User: The target is a bacterial DUF721 domain-containing protein.

Target sequence: MEPIAEIIRRVLSRKGLEKGIKEAEVLGKWPQIAGTVLANHAEAVAIEKGILFLRVMDSAWRNELSLLSEELIKKINDDFGEKRVNRIHLI

Starting minibinder: SDKELLAIVKNLALGVAALNKNGYDSIIQEVAEAAKNKDEKAADKAFNKVIKKSKGSDKLKYKKGKKALKKFIKIMKAQ

Folding the sequences together gives this model.
Amino acid sequence: MEPIAEIIRRVLSRKGLEKGIKEAEVLGKWPQIAGTVLANHAEAVAIEKGILFLRVMDSAWRNELSLLSEELIKKINDDFGEKRVNRIHLI
Amino acid sequence: SDKELLAIVKNLALGVAALNKNGYDSIIQEVAEAAKNKDEKAADKAFNKVIKKSKGSDKLKYKKGKKALKKFIKIMKAQ
């Protein structure tokens, strides 16, 4: 766990913004979870209400990611050990 | 406001994600140290190292991450 994440967590937890902490962690850890290849083709841009927004500029990758959406959600949630993402939206 | 603070934190997270993607572990450590020490100049210095070398969306994420980290530090100092 990165030191900056701990500082952010302390500030946001004090304000009762735990949901925001969990969302920021998904964004920050996306390249580690997805791996370098996928992260270079699908950019995490936002997360709101459990929906992870990925920007994908290549139609072939867009099609592949739409087919693998549930598998990717499982991979993300397994990494955190709890449900952080319930849907992926491709931009 | 709470919305503004969350937006700052998410922009910082996106900047850190870009550093992680590109293997800039030492810069991530510098960013964390700048936050710990509430040092805006150190925050500038850390992100500027990668901004000068970067292009496209990564450069934008580093610029937004830098701005977010400086705002976060100001918020921490005001507490």

Reply: All structures and binding outcomes here are computed, not measured.

User: What happens with L5→K and F72→G in the binder?

Reply: Predicted affinity decreases. In the parent sequence, L5 in helix 1 rests against target L12 and K15, while F72 in helix 4 covers target I7, I8 and V11. The candidate has no reliable pose. Removing the ring may leave that hydrophobic patch bare, but the mutations are not tested separately.

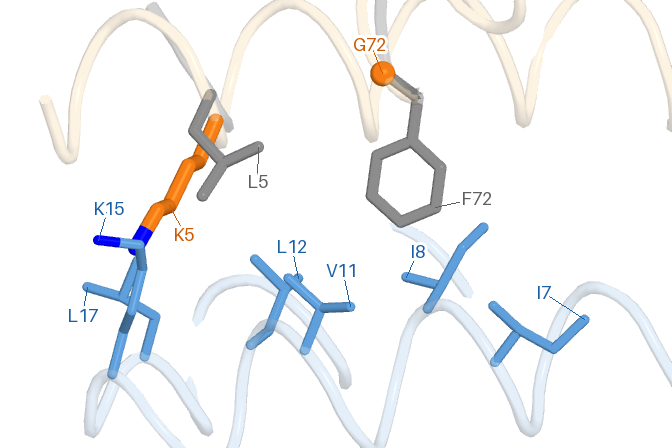
L5→K and F72→G are overlaid on the parent pose near target I7, I8, V11, L12 and K15, with old side chains gray, new ones orange and target residues blue. In every panel, a dashed line is a polar contact in that particular model; the text counts only contacts that most of the models share.

User: And L14→Y?

Reply: This is expected to reduce affinity. Binder L14, in helix 1, meets target L27 and V45. With tyrosine the placement becomes uncertain, perhaps because its larger, polar-tipped ring fits poorly there.

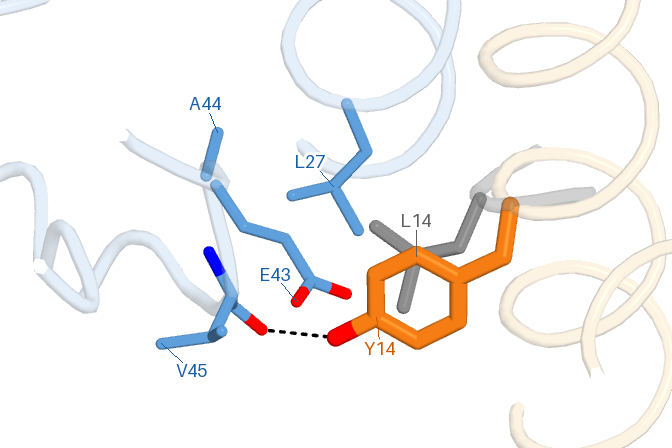
L14→Y is shown with target L27, E43, A44 and V45.

User: What about A17→H with M76→F?

Reply: The pair is predicted to destabilize the complex greatly. Binder A17, in helix 1, lies against target G28 and P31, and M76, in helix 4, against target I7 and V11. Either new ring could crowd its site, though no dependable pose emerges to show it.

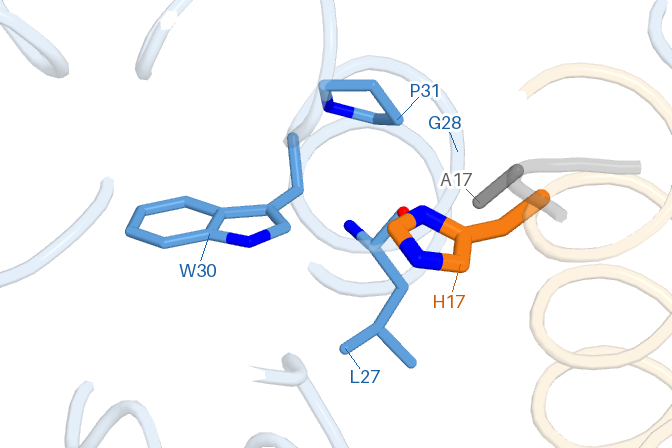
A17→H appears beside target L27, G28, W30 and P31.

User: How does Q79→R fare?

Reply: Predicted affinity falls. The binder's terminal Q79 only grazes target R14 and K15. Arginine might be repelled by those positive charges, but the candidate's pose is too uncertain to tell.

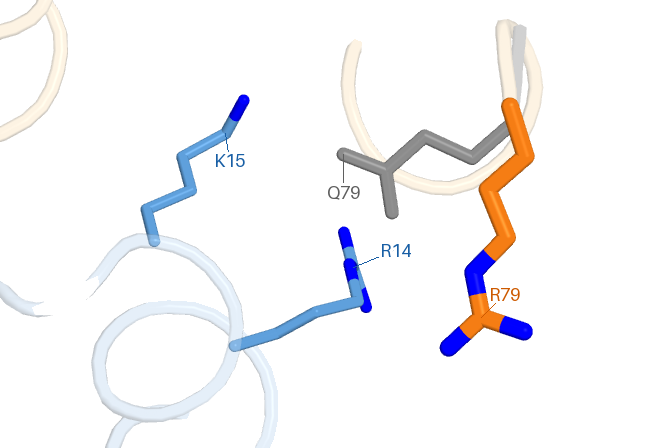
Q79→R is drawn with target R14 and K15.

User: What does A32→S do?

Reply: It is expected to enhance affinity greatly. In binder helix 2, A32 touches target P3 and I4. Serine keeps both, reaches target M1 and hydrogen-bonds to the backbone of I4, while binder L12 gains contact with target I8. A small hydroxyl seems well suited to the exposed backbone at the start of this target helix. The candidate becomes the parent sequence.

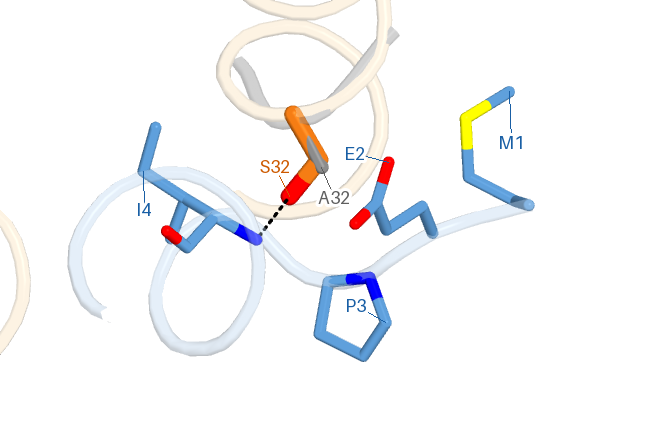
A32→S is shown beside target M1, E2, P3 and I4.

User: And L5→K together with A13→W?

Reply: Predicted affinity increases sharply. In binder helix 1, A13 touches only target A24, whereas tryptophan spreads across target I4, A5, I8, A24, E25 and G28. Binder K5 keeps target L12 and trades K15 for L17.

Other contacts shift too. Binder L6 leaves target L12 and L17 for I21, and binder V9 loses target L12. Binder F72 picks up that leucine, and binder N20 reaches target P31. The broad ring plausibly fills space that alanine leaves empty, though neither mutation is isolated. Both are carried into the parent sequence.

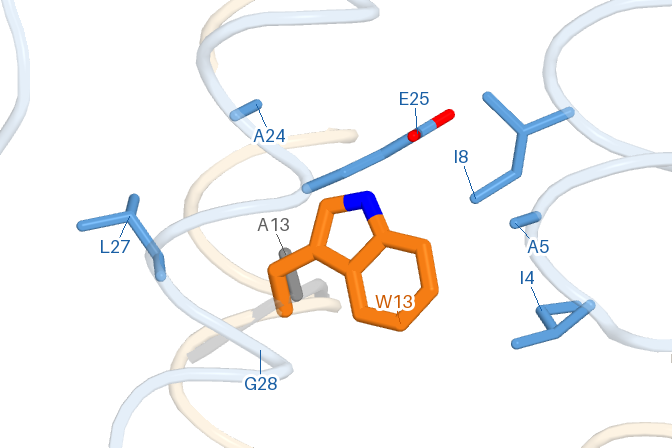
A13→W appears among target I4, A5, I8, A24, E25, L27 and G28.

User: What is the effect of L6→N?

Reply: A large loss of affinity is predicted. Binder L6 sits against target G20 and I21, while asparagine merely brushes target L17 and G20. Binder V9 gains target I21 and binder L12 gains target I8, apparently without compensating. This surface seems to prefer a nonpolar side chain.

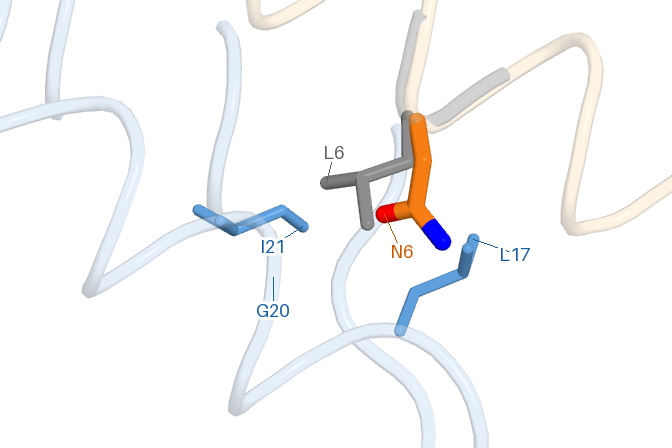
L6→N is drawn with target L17, G20 and I21.

User: And L12→G?

Reply: This is predicted to destabilize the complex. Binder L12 has only light contact with target I4 and I8. Glycine holds none consistently, and binder M76 loses target I7. The leucine may support neighboring packing, or glycine may loosen helix 1.

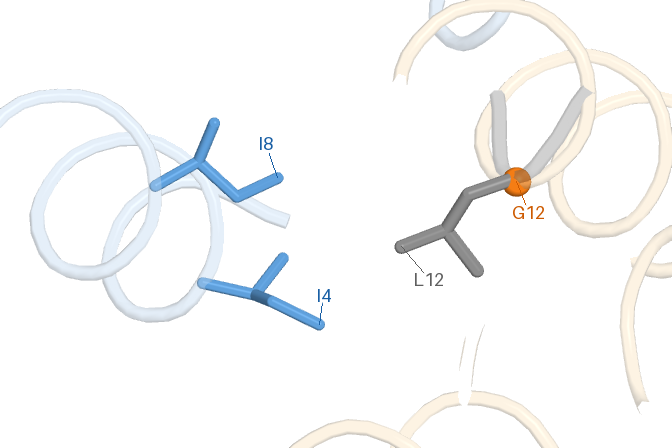
L12→G is shown with target I4 and I8.

User: What about E33→R?

Reply: Predicted affinity is essentially unchanged. Binder E33, in helix 2, skims target M1. Arginine lies more fully against it, but that contact with the chain's tip seems to matter little.

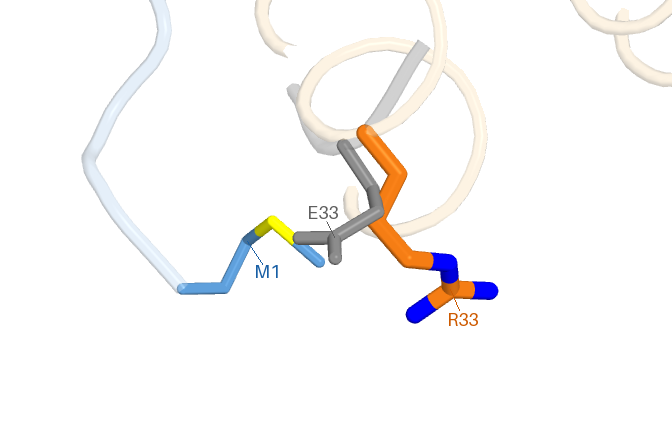
E33→R appears beside target M1.

User: And E33→K?

Reply: Affinity is expected to stay about level. Lysine also settles against target M1, with no evident benefit from reversing the charge. The parent sequence keeps E33.

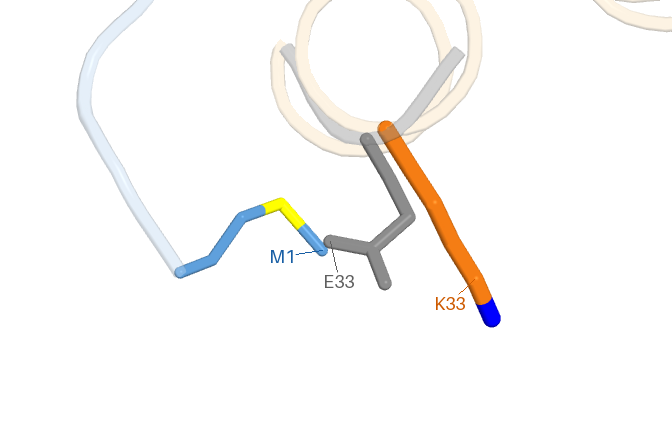
E33→K is drawn with target M1.

User: How do A17→I and E33→Q fare?

Reply: Together they are expected to reduce affinity greatly. Binder I17 still meets target G28 and P31, and Q33 has no lasting contact. Binder N20 and K21 both lose target P31, and W13 loses target E25, although binder L6 gains target L17 and binder L12 gains target I4. Isoleucine may wedge the helices apart. Position 33's tolerance points toward it, without proving it responsible.

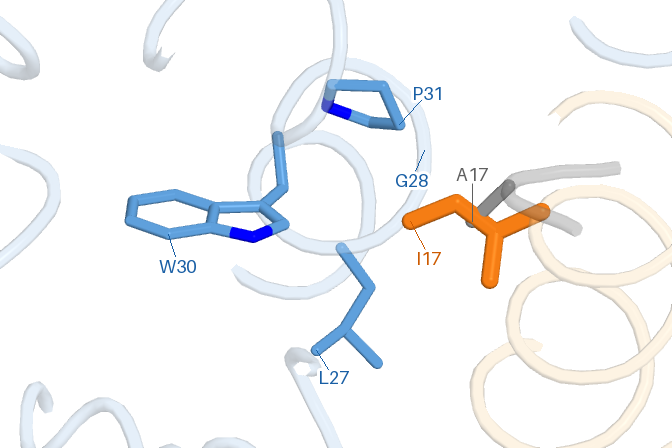
A17→I is shown against target L27, G28, W30 and P31.

User: What happens with V9→E and W13→K?

Reply: Predicted affinity drops steeply. Binder V9 normally contacts target I8, beside the broad patch under W13. The candidate cannot be placed reliably. Two charges on this largely nonpolar face are probably costly, in unknown shares.

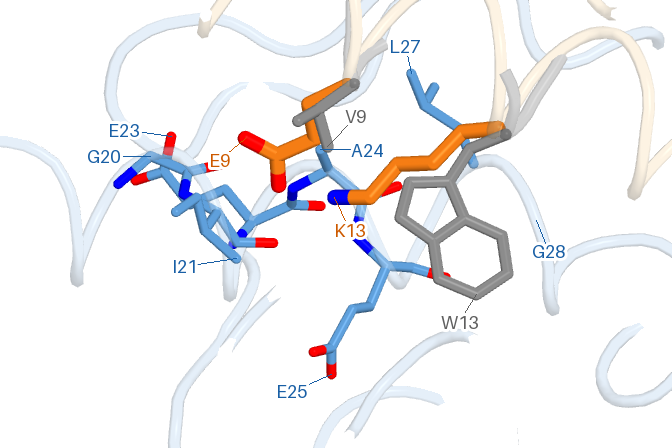
W13→K and V9→E are overlaid on the parent pose near target G20, I21, E23, A24, E25, L27 and G28.

User: And E33→H?

Reply: No real change in affinity is predicted. Histidine gives up the faint contact with target M1, again suggesting that this binder position contributes little.

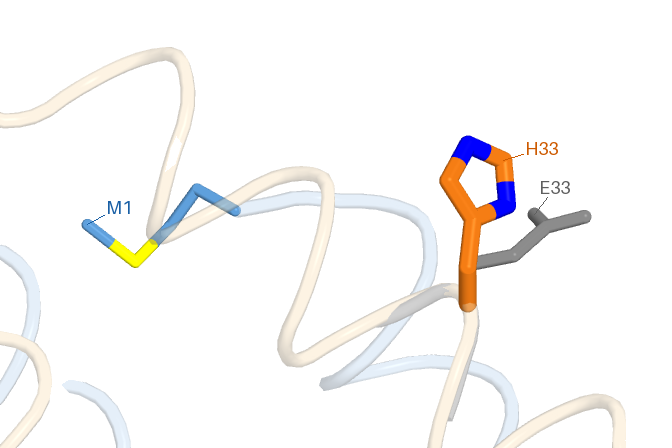
E33→H appears with target M1.

User: What about L14→I with F72→V?

Reply: These are predicted to destabilize the complex. Binder I14 loses target L27 and only grazes V45. Binder V72 skims target V11 and L12, where phenylalanine covers both along with I7 and I8. Binder W13 gains target M1 and L27, and binder L12 gains target I8. Both replacements remain hydrophobic, so shape and reach probably matter at one or both sites.

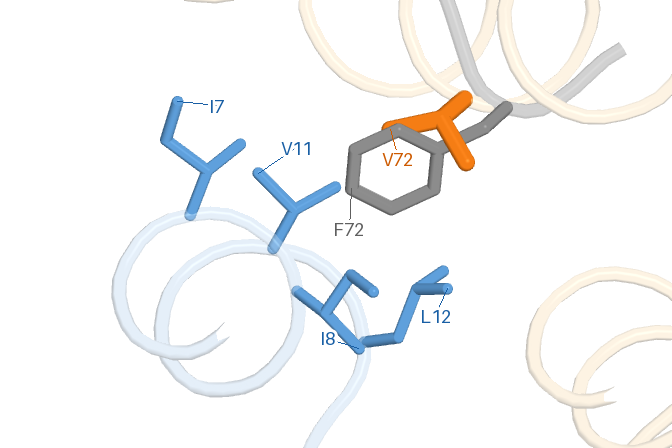
F72→V is drawn with target I7, I8, V11 and L12.

User: And V9→P with A17→E?

Reply: A large decrease in affinity is expected. The parent sequence has V9 on target I8 and A17 on target G28 and P31, but this candidate's pose is unresolved. Proline could distort helix 1, and glutamate would bring bulk and charge into a close fit.

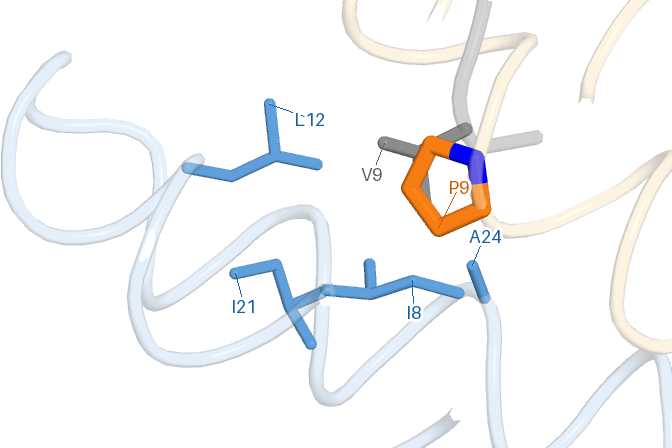
V9→P is shown near target I8, L12, I21 and A24.

User: What do W13→K and F72→A do?

Reply: Predicted affinity decreases greatly, and no trustworthy pose remains. Both rings cover target I8 and its surroundings, so removing them together probably strips away much of the hydrophobic interface.

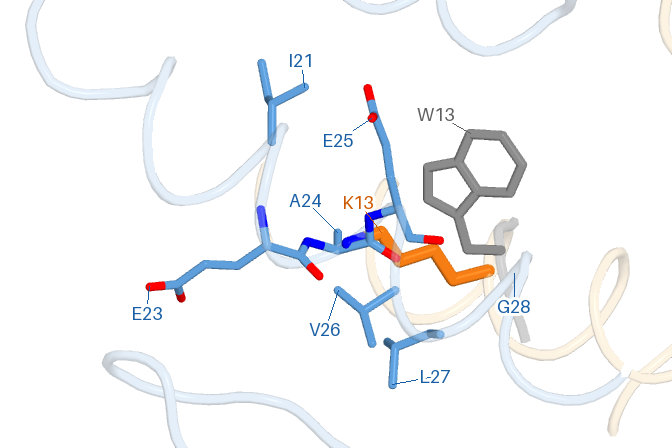
W13→K is overlaid on the parent pose near target I21, E23, A24, E25, V26, L27 and G28.

User: How about D2→L with A17→T?

Reply: The combination is expected to reduce affinity sharply. Binder D2, in helix 1, touches target L17 and forms a salt bridge with target R14 that leucine cannot make. Threonine adds a branch facing target G28 and P31. Either could matter, and the uncertain pose cannot separate them.

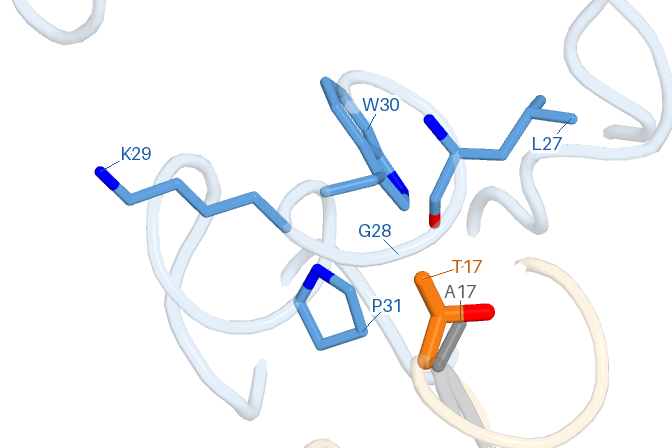
A17→T is overlaid on the parent pose near target L27, G28, K29, W30 and P31.

User: Which design is best overall, and what does this target want?

Reply: The best carries L5→K, A13→W and A32→S, with a confidently modelled interface and far higher predicted affinity than the start.

Final sequence: SDKEKLAIVKNLWLGVAALNKNGYDSIIQEVSEAAKNKDEKAADKAFNKVIKKSKGSDKLKYKKGKKALKKFIKIMKAQ

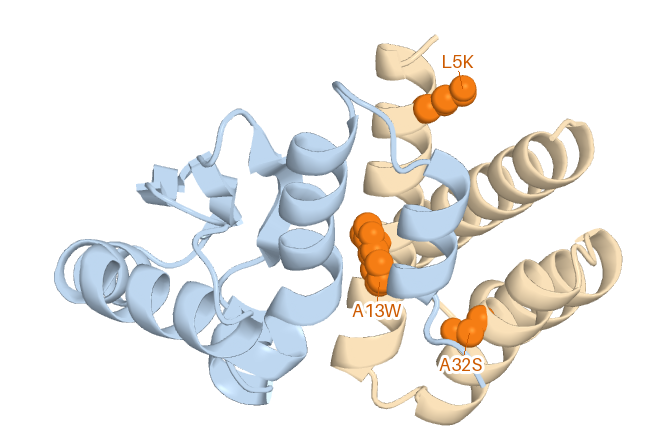
The final complex shows the target in pale blue and the binder in pale orange, with side chains that differ from the start as orange spheres.

The predictions favor broad hydrophobic coverage of the target's first helix and the surface around its A24 and G28. Binder W13 and F72 supply large rings, supported by V9 and M76, though their individual contributions are not isolated. Leucine is favored at binder positions 6, 12 and 14.

The clearest single gain is a small hydrogen-bonding side chain at binder position 32, facing the backbone of target I4. The model also pairs binder D2, K10 and K61 with target R14, E48 and E43, respectively, although none of these salt bridges is tested alone. Binder position 33 tolerates varied polar residues.

The predictions favor keeping alanine at binder position 17, against target G28 and P31: every candidate with something larger there fares much worse, though each carries a second mutation. They also argue against shrinking the aromatic rings, putting polar groups, glycine or proline among the central hydrophobic residues of helix 1, and placing arginine at binder position 79 beside target R14 and K15.